# Edits to an antibody Fv directed against YafY

The target was the putative DNA-binding transcriptional regulator YafY from Nocardioidaceae, represented by a sequence that may cover only one domain.

Target sequence: MDVVVNEARLNRTVLLTARESDGSTETREVEPYSIRPGAAGKPDRLFAYCLQRASIRSWHLVNLISAEATGNPFEPRWAVEL

The binder was an antibody Fv with this starting sequence: VH: EVQLVESGGGLVQPGRSLRLSCAASGFTFSDHDMHWVRQVPGKGLEWVSGINGKGSITGYVKSVKGRFTISRDNAKNSLYLQMNSLRAEDTALYYCVKLGPSPDSALENTSWGQGTLVTVSS VL: DIQMTQSPSTLSASVGDRVTITCRASQSVDDFLAWYQQKPGKAPKFLIYKASTLNRGTPSRFSGSGDGTEFSLTISSLQPDDFATYYCLEGSGGRLTFGQGTKVEIK

The two are predicted to dock like this:
């Protein structure tokens, strides 16, 4: 999470690796924007724009495996609240 | 209270231009993505264009890309749609739509104007 | 781009019926899905967000379910005020994608 927060504050993308619901592992380049509490009984969620899907996604924090800085800049679509 | 008031619609011939405006009040306009959505009477809703709060990122449906330009003036709390090279298929009621201020709340508490009618016919 | 496929396109029902409308996304939209009601001559009215959370003022007979690619809107006991057209909406990519609409008509 430190990489996600630090790079987001610098308006730089992150390579985010996470476990998917089918048990597979996927890596996506993302623009990170916020972390929000989950609904009652659910984990906290990271909200980020996925460049591959060209859409916002959320990830439960417990499913995140790794985050790597890319050095690639992004123009924020929304305020970065991290 | 959120208010969105569209104007600038009317009857025009094909190939001509119109500029739609949407006056916004009751919220911090610059914090919110704004969109134009159109509806042919008796038909479904179609997204036309969107713009982020800063005005730095825009999007368009394929059928209007290159002809329509979305813009906003955050000092005047106003959203615009410049519509050039109008075609008969652009005939519709055009709604101004406010989204929530964050990507995690975009669809929460959306607001819609009453629409302004654009009729393109010879 | 994400495509939203809504079914049925028209649904005939009587007051008191339980009705279900479905919406399918071409790729996962997580829970970023809203449902709208529209009556002739009126702007769409916001009913449900995050797939299943009722907007303030939405009657409790409305419920939403689903996540990912399959979503439904259910009206447990149809009332006269519920004859309208319903749309699902996805808005995760800086654009809005609507389903084609479901017109709920009196039988």
């Amino acid at each position: 999470m430190d990489v996600v927060v630090n790079e987001a504050r610098l308006n730089r993308t992150v390579l985010l690796t996470a476990r998917e619901s089918d048990g597979s592992t996927e890596t996506r380049e993302v623009e990170p924007y916020s972390i929000r509490p989950g609904a009652a009984g659910k984990p906290d969620r990271l909200f980020a724009y996925c460049l591959q899907r060209a859409s916002i996604r959320s990830w439960h924090l417990v499913n995140l495996i790794s985050a790597e800085a890319t050095g690639n800049p992004f123009e924020p679509r929304w305020a970065v609240e991290l | 209270e959120v208010q969105l008031v569209e104007s600038g619609g009317g009857l025009v011939q094909p190939g001509r231009s119109l500029r739609l405006s949407c006056a916004a009040s009751g919220f911090t306009f610059s914090d919110h993505d704004m969109h134009w959505v159109r509806q042919v009477p008796g038909k479904g809703l179609e997204w036309v264009s969107g713009i982020n709060g800063k005005g730095s990122i825009t999007g368009y449906v394929k059928s209007v890309k290159g002809r329509f330009t979305i813009s906003r003036d955050n000092a005047k709390n106003s959203l615009y749609l410049q519509m050039n090279s109008l075609r008969a298929e652009d005939t519709a009621l055009y709604y101004c739509v406010k989204l929530g201020p964050s990507p995690d709340s975009a669809l929460e508490n959306t607001s819609w104007g009453q629409g302004t009618l654009v009729t393109v016919s010879s | 781009d994400i495509q939203m496929t809504q079914s049925p396109s028209t649904l005939s029902a009587s007051v008191g019926d339980r009705v279900t409308i479905t919406c399918r996304a071409s790729q996962s939209v997580d829970d970023f899905l809203a449902w709208y009601q529209q009556k002739p001559g009126k702007a769409p009215k916001f009913l449900i967000y995050k797939a299943s959370t009722l907007n303030r003022g939405t009657p409790s007979r409305f419920s939403g379910s689903g996540d990912g690619t399959e979503f439904s809107l259910t009206i447990s006991s149809l009332q006269p005020d519920d004859f309208a057209t319903y749309y699902c909406l996805e808005g995760s990519g800086g654009r809005l994608t609507f389903g084609q609409g479901t017109k709920v008509e009196i039988k």

The site combined strands bearing Tyr33, Phe47 and Ile56 with a loop running through Glu75, Arg77 and Trp78. Arg36, Arg45, Arg53 and Arg57 added positive charge. Target residues are written without a prefix, and binder residues carry H: (heavy chain) or L: (light chain), numbered sequentially along each chain. No binding was measured, and every structure and outcome described here was computed.

In the starting model, H:Pro103 of CDR-H3 lay against Tyr33, Ile56 and Trp78, while L:Phe32 of CDR-L1 met Phe47, Ile56 and Arg57. H:Asp104 and L:Asp31 formed salt bridges with Arg36 and Arg45, respectively. Each variant was compared with the parent sequence, meaning the best design at that point.

## H:p.Ile57His + H:p.Asp104Lys + L:p.Gly93Asn

Predicted binding was reduced, and the edits were dropped. H:Lys104 still rested against Arg36 and Phe47, but it replaced a salt bridge with a like charge, a plausible cost. L:Phe32 also lost contact with Arg57. New contacts from H:His57 to Glu75 and from L:Asn93 to Ser55 evidently did not compensate.

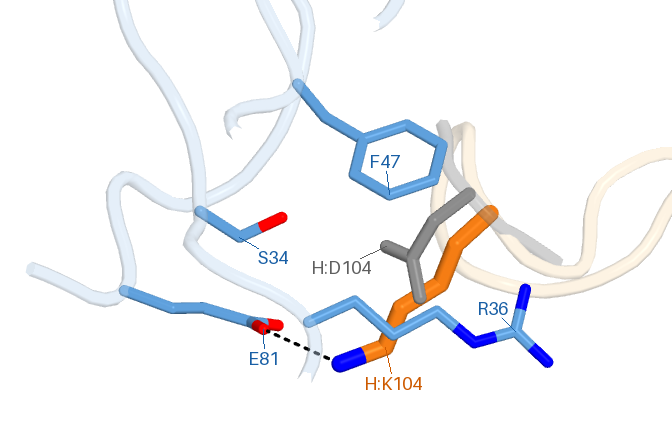
H:p.Asp104Lys is shown near Arg36 and Phe47, with the old side chain gray, the new one orange and target residues blue. Here and below, any dashes link polar atoms that lie close in one sampled model; the discussion ignores those that don't recur across predictions.

## H:p.Asp33Asn + H:p.Ile57Arg + L:p.Asp30Ala

This variant was predicted to be neutral, so the parent sequence stood. L:Ala30 gave up the hydrogen bonds to Ser58, and H:Asn33 bonded to the Arg77 backbone instead of Trp78. H:Arg57 reached the Glu75 backbone but brought positive charge close to Arg77, while H:Asn52 gained a bond to the Pro76 backbone. Gains and losses may have cancelled.

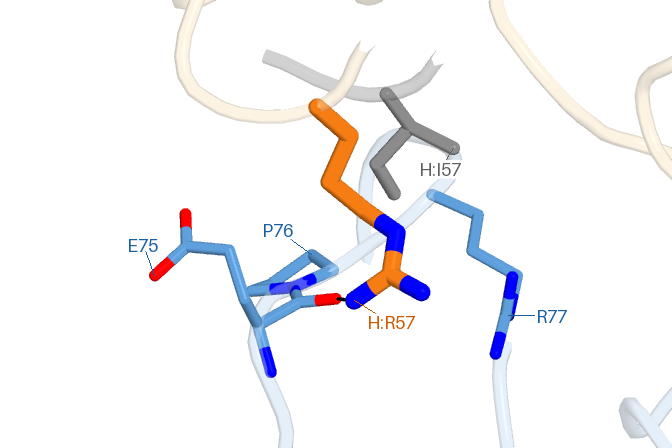
H:p.Ile57Arg is shown beside Glu75, Pro76 and Arg77.

## H:p.Ser102Pro + L:p.Asp30Leu + L:p.Gly93Lys

The variant came out far behind in the prediction and was discarded. It could not be placed reliably, leaving its contacts unknown. In the parent sequence, H:Ser102 hydrogen-bonded to Glu81 and L:Asp30 to Ser58, roles that proline and leucine side chains cannot fill.

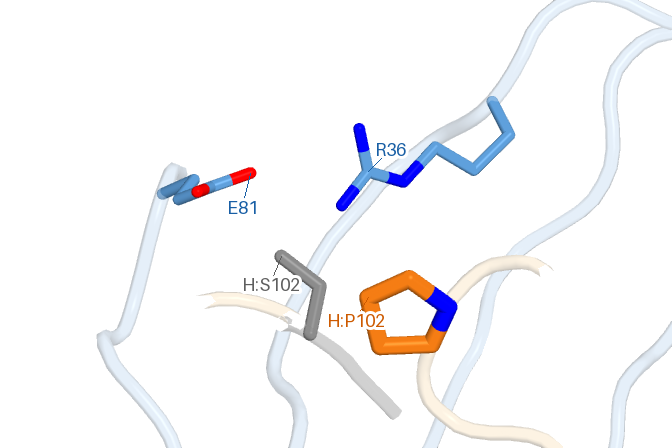
H:p.Ser102Pro is shown with Arg36 and Glu81.

## H:p.Pro101Ala + H:p.Pro103Ser + L:p.Ser92Val

These edits were predicted to be strongly deleterious and were not kept. No dependable binding geometry emerged. H:Pro101 had only grazed Trp78, whereas H:Pro103 had packed against Tyr33, Ile56 and Trp78, so exchanging its ring for a small polar group was a plausible cause. L:Ser92, another partner of Ile56, changed at the same time.

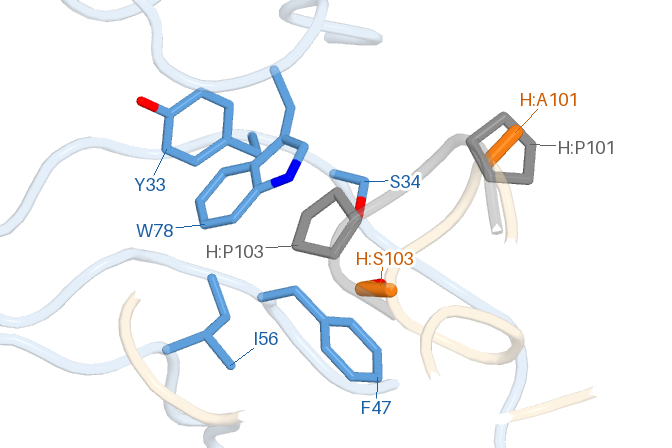
H:p.Pro103Ser + H:p.Pro101Ala are overlaid on the earlier design's pose, near Tyr33, Ile56 and Trp78.

## H:p.Asn52Arg + H:p.Ile57Leu + L:p.Ser28Lys

Predicted binding was reduced, leaving the parent sequence in place. H:Asn52 and H:Ile57 had been near Arg77, and the L:Ser28 backbone had bonded to Arg53. Adding positive charges beside these arginines may have been unfavorable, but the modelled placement was too uncertain to tell.

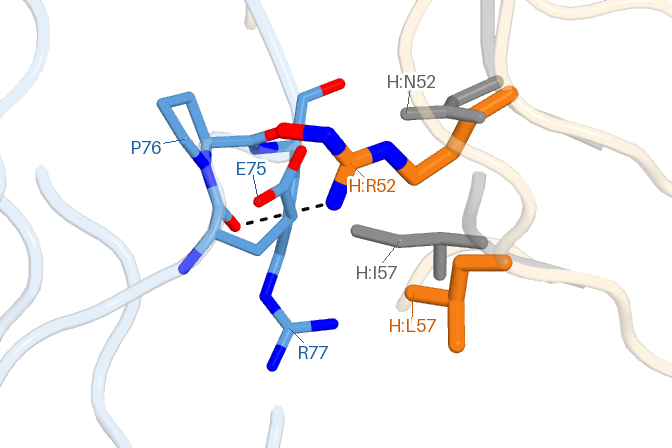
H:p.Asn52Arg + H:p.Ile57Leu are shown with Glu75, Pro76 and Arg77.

## H:p.Asp104Ser + H:p.Ala106Leu + L:p.Asp30Glu

The modelled interface improved greatly, and this variant became the parent sequence. L:Glu30, one methylene longer than aspartate, kept the hydrogen bonds to the Ser58 side chain and backbone while reaching Arg45 and Arg57 to form salt bridges. H:Leu106 lay against Ile56 and Trp78, where alanine had made no consistent contact. H:Ser104 exchanged the Arg36 salt bridge for a hydrogen bond and stayed against Phe47. Longer acidic reach and added hydrophobic contact could both have helped, although no edit was tested alone.

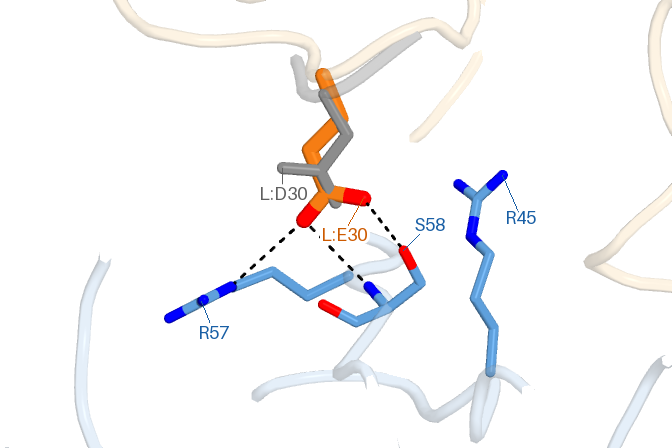
L:p.Asp30Glu is shown with Arg45, Arg57 and Ser58.

## H:p.Asp33Asn + H:p.Asn52Gln + L:p.Glu30Asp

This variant fell behind the new parent sequence in the prediction and was set aside. The shorter L:Asp30 paired with Arg53 instead of Arg45 and Arg57, and held Ser58 only through its backbone. H:Asn33 switched from Trp78 to the Arg77 backbone, the hydrogen bond from H:Gln52 went to Pro76 instead of Arg77, and H:Leu106 lost Ile56. The result was consistent with a preference for the longer acid.

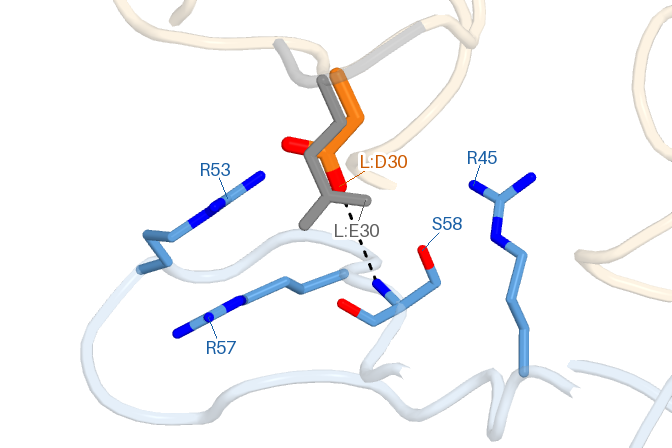
L:p.Glu30Asp is shown among Arg45, Arg53, Arg57 and Ser58.

## H:p.Asn52Thr + H:p.Ser56Gly + H:p.Ser104Gln

The edits were predicted to be tolerated, without advantage, and were not adopted. H:Gln104 hydrogen-bonded to Ser34 instead of Arg36 while lying against Arg36 and Phe47, suggesting room for different neutral polar groups. H:Thr52 traded a hydrogen bond for packing at Arg77, H:Gly56 largely released Glu75, and H:Leu106 lost Ile56.

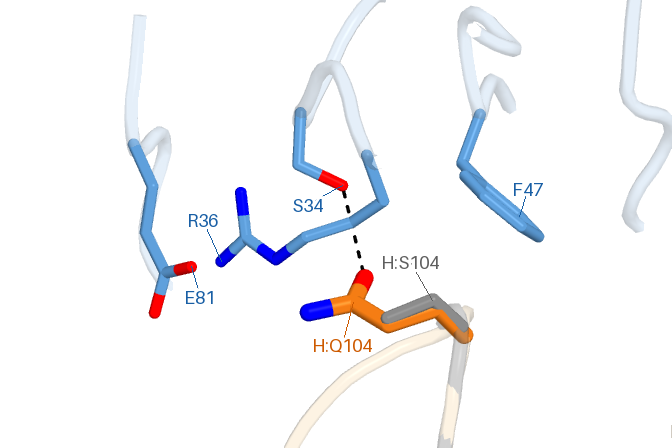
H:p.Ser104Gln is shown with Ser34, Arg36 and Phe47.

## H:p.Ile57Tyr + H:p.Pro103Trp + L:p.Glu30Leu + L:p.Phe32Glu

The modelled interface deteriorated sharply, and the parent sequence was retained. The binder shifted, with H:Trp103 extending onto Ser34 and Phe47 and H:Tyr57 meeting Tyr49 and Trp78 instead of Arg77. L:Leu30 lost the glutamate's salt bridges and hydrogen bonds. L:Glu32 paired with Arg36 and Arg45, but both it and H:Leu106 left Ile56. The new contacts apparently could not replace the original arrangement.

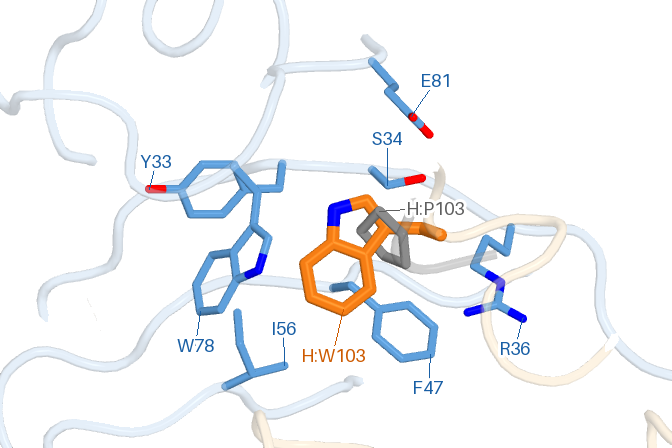
H:p.Pro103Trp is shown near Tyr33, Phe47 and Trp78, with the old binder overlaid on the new pose.

## H:p.Pro101Trp + H:p.Pro103Tyr + H:p.Ser104Val + L:p.Asp31Gln

Predicted binding was greatly reduced, and the variant was rejected. With no trustworthy model of the complex, the cause remained uncertain. The large aromatic residues may have crowded CDR-H3, while H:Val104 and L:Gln31 removed the hydroxyl and the charge that had engaged Arg36 and Arg45.

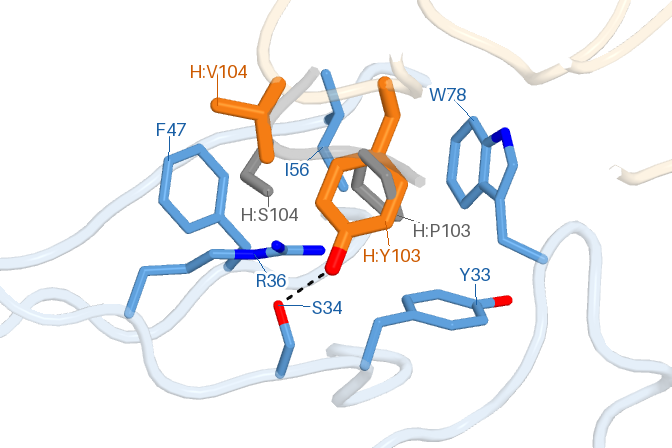
H:p.Pro103Tyr + H:p.Ser104Val are shown with Tyr33, Arg36, Phe47 and Trp78.

## H:p.Pro103Asp + L:p.Asp31Arg + L:p.Ser92Thr

This combination was predicted to be severely damaging and was dropped. The binder's position was unresolved. Judging from the parent sequence, H:Asp103 would put a charge against a hydrophobic patch, and L:Arg31 would turn attraction to Arg45 into repulsion. L:Ser92 had bonded to Ile56 through its backbone, which threonine could also do.

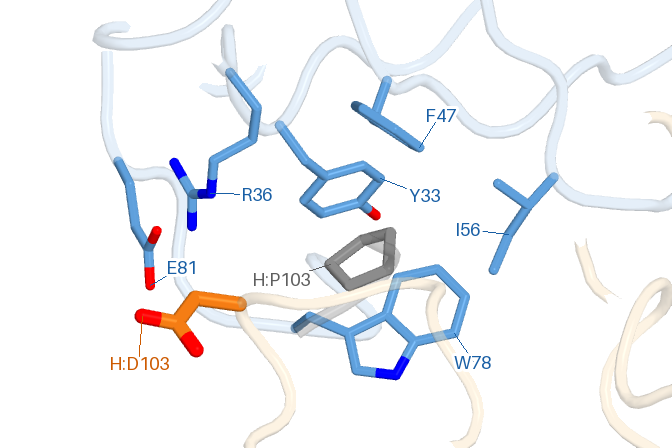
H:p.Pro103Asp is overlaid on the earlier design's pose, near Tyr33, Phe47, Ile56 and Trp78.

## H:p.Lys54Tyr + L:p.Glu30Asp + L:p.Phe32Asp + L:p.Ser92Ile

The prediction put this variant far behind, so the parent sequence stood. L:Asp30 and L:Asp32 scarcely reached the target, forfeiting the salt bridges of the glutamate and the packing of the phenylalanine. L:Ile92 touched Ile56 without the backbone hydrogen bond, and H:Leu106 lost Ile56. H:Tyr54 lay along Pro76, Arg77 and Trp78 at the expense of a salt bridge to Glu75. These losses probably acted together.

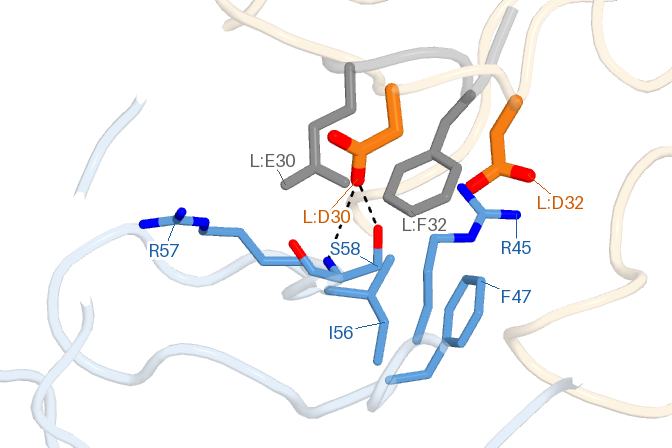
L:p.Glu30Asp + L:p.Phe32Asp are shown with Arg45, Phe47, Ile56, Arg57 and Ser58.

## H:p.Ile57Glu + H:p.Pro103Met + L:p.Gly93Asn

Predicted binding fell steeply, and the edits were not kept. H:Met103 retained the proline's partners and added Phe47, but H:Ser104 left Arg36 and Phe47 for Glu81, suggesting a rearranged loop. H:Glu57 made only slight contact with Arg77 despite their opposite charges, and H:Asn52 lost its bond to that residue. Gains from L:Asn93 at Ser55 and L:Asp31 at Arg36 were apparently insufficient.

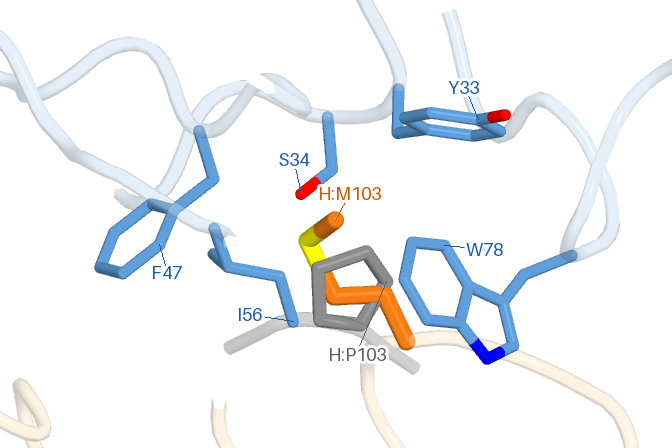
H:p.Pro103Met is shown with Tyr33, Phe47, Ile56 and Trp78.

## H:p.Asp33Gln + L:p.Phe32Met + L:p.Thr53Ser + L:p.Ser92Thr

The variant came out ahead in the prediction and became the parent sequence. H:Gln33 packed against Trp78 instead of hydrogen-bonding to it. The flexible, nonpolar L:Met32 kept Phe47 and Ile56 but not Arg57, L:Thr92 preserved the backbone bond to Ile56, and L:Ser53 remained without a steady partner.

Elsewhere, H:Pro103 gained Phe47, H:Ile57 gained Glu75, and H:Asn52 moved its hydrogen bond from the Arg77 backbone to that of Pro76. H:Leu106 lost Ile56, and L:Glu30 lost its Arg57 salt bridge. Packing may have improved overall, but these mixed changes did not clearly explain the gain.

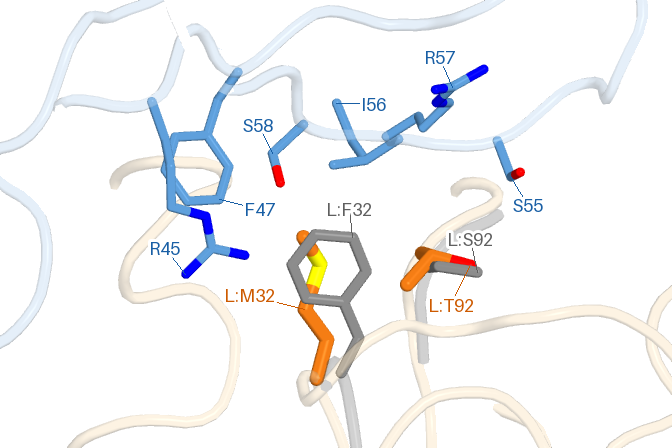
L:p.Phe32Met + L:p.Ser92Thr are shown with Phe47, Ser55, Ile56 and Arg57.

## H:p.Gln33Thr + H:p.Ile57Asp + H:p.Ser104Phe + H:p.Leu106Tyr

The modelled interface deteriorated greatly, and the variant was discarded. H:Phe104 spread across Tyr33, Ser34, Phe47, Ile56 and Trp78, apparently displacing H:Pro103 from Tyr33 and Phe47. H:Tyr106 made no lasting contact, H:Thr33 largely withdrew from Trp78, and H:Asp57 only brushed Arg77. One bulky residue thus gained contacts while several others lost theirs.

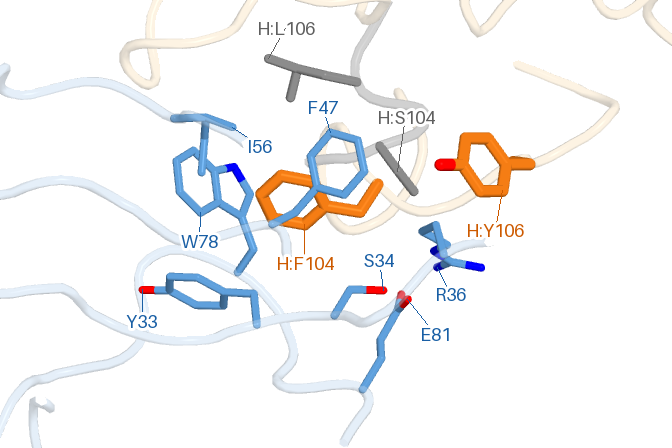
H:p.Ser104Phe + H:p.Leu106Tyr are shown with Tyr33, Arg36, Phe47, Ile56 and Trp78.

## H:p.Ser102Thr + L:p.Glu30Asp + L:p.Thr92Val

These edits were predicted to be strongly deleterious and were rejected. H:Thr102 stayed marginal to the interface, and L:Val92 kept the Ile56 backbone bond while adding packing on Ser55 and Ile56. L:Asp30 retained only the bond to the Ser58 backbone, losing Arg45, Arg57 and the Ser58 side chain. Shortening this acid was therefore the likeliest cause.

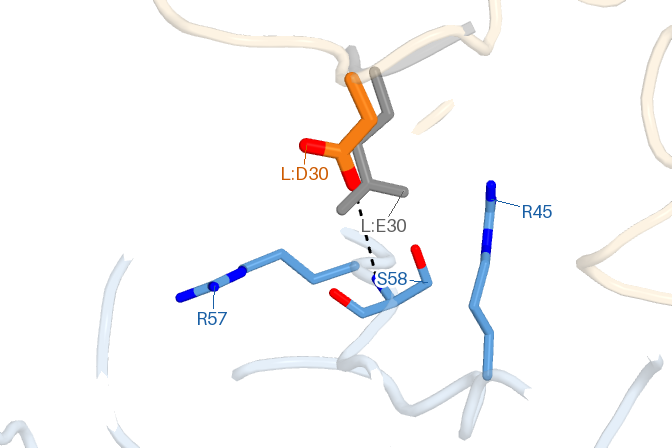
L:p.Glu30Asp is shown with Arg45, Arg57 and Ser58.

## H:p.Pro103His + L:p.Ser28Gly + L:p.Glu30Met

Predicted binding was much reduced, and the parent sequence was kept. L:Met30 lay against Phe47, Ile56 and Arg57 without the polar bonds to Arg45 and Ser58. H:His103 bonded to Ser34 but left Tyr33, while H:Ser104 and H:Gln33 lost their packing. These losses probably outweighed new bonds to the Arg77 and Ala79 backbones. L:Gly28 kept its backbone bond to Arg53, which required no side chain.

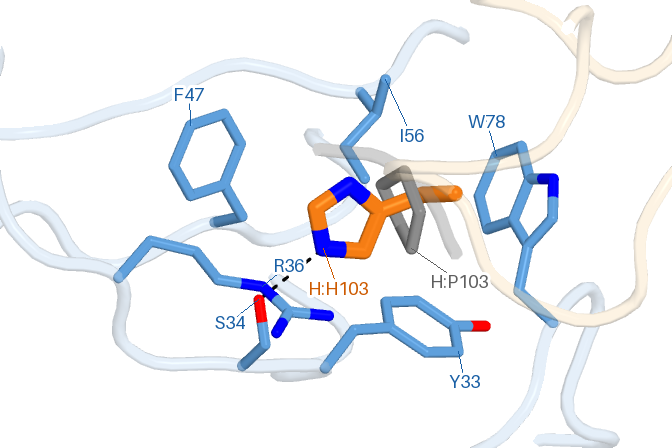
H:p.Pro103His is shown with Tyr33, Ser34, Phe47 and Trp78.

## The resulting design

The best design carried H:p.Asp33Gln + H:p.Asp104Ser + H:p.Ala106Leu + L:p.Asp30Glu + L:p.Phe32Met + L:p.Thr53Ser + L:p.Ser92Thr. It came out far ahead of the start in the prediction, with a confidently modelled interface.

Final sequence: VH: EVQLVESGGGLVQPGRSLRLSCAASGFTFSDHQMHWVRQVPGKGLEWVSGINGKGSITGYVKSVKGRFTISRDNAKNSLYLQMNSLRAEDTALYYCVKLGPSPSSLLENTSWGQGTLVTVSS VL: DIQMTQSPSTLSASVGDRVTITCRASQSVEDMLAWYQQKPGKAPKFLIYKASSLNRGTPSRFSGSGDGTEFSLTISSLQPDDFATYYCLEGTGGRLTFGQGTKVEIK

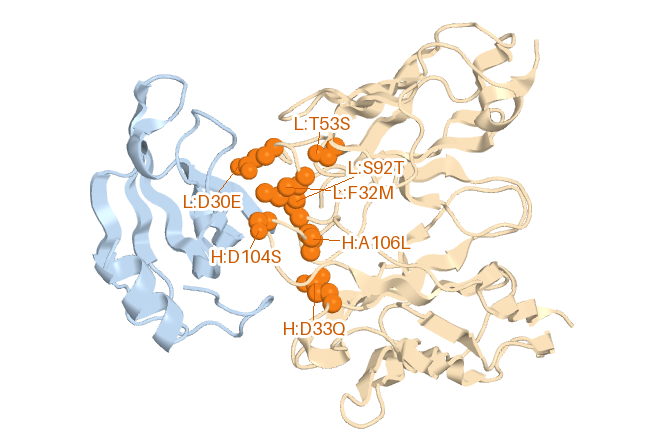
The whole final complex is shown with the target pale blue, the binder pale orange and side chains that differ from the start as orange spheres.

## What the predictions favored

Because edits always came in groups, the preferences at single positions are inferences. The predictions favored a compact proline, H:Pro103, against Tyr33, Phe47, Ile56 and Trp78. Every variant replacing it fell far behind, even when the replacement touched more of the target. Nonpolar support came from H:Leu106 on Trp78 and from L:Met32, or the original phenylalanine, on Phe47 and Ile56. A neutral polar residue, H:Ser104 or glutamine, suited the space beside Arg36.

At Arg45 and Ser58, the predictions favored an acid with sufficient reach, L:Glu30, supported at Arg45 by L:Asp31. Every variant that gave up this glutamate came out behind, including those with aspartate. Backbone bonds from L:Ser28 to Arg53 and L:Thr92 to Ile56, packing by H:Gln33 and H:Ile57 on the Trp78 loop, and the salt bridge from H:Lys54 to Glu75 extended the interface.

The predictions disfavored combinations that placed bulky aromatics in CDR-H3, put acids in place of H:Pro103 or L:Phe32, or set positive charges against Arg36 or Arg45.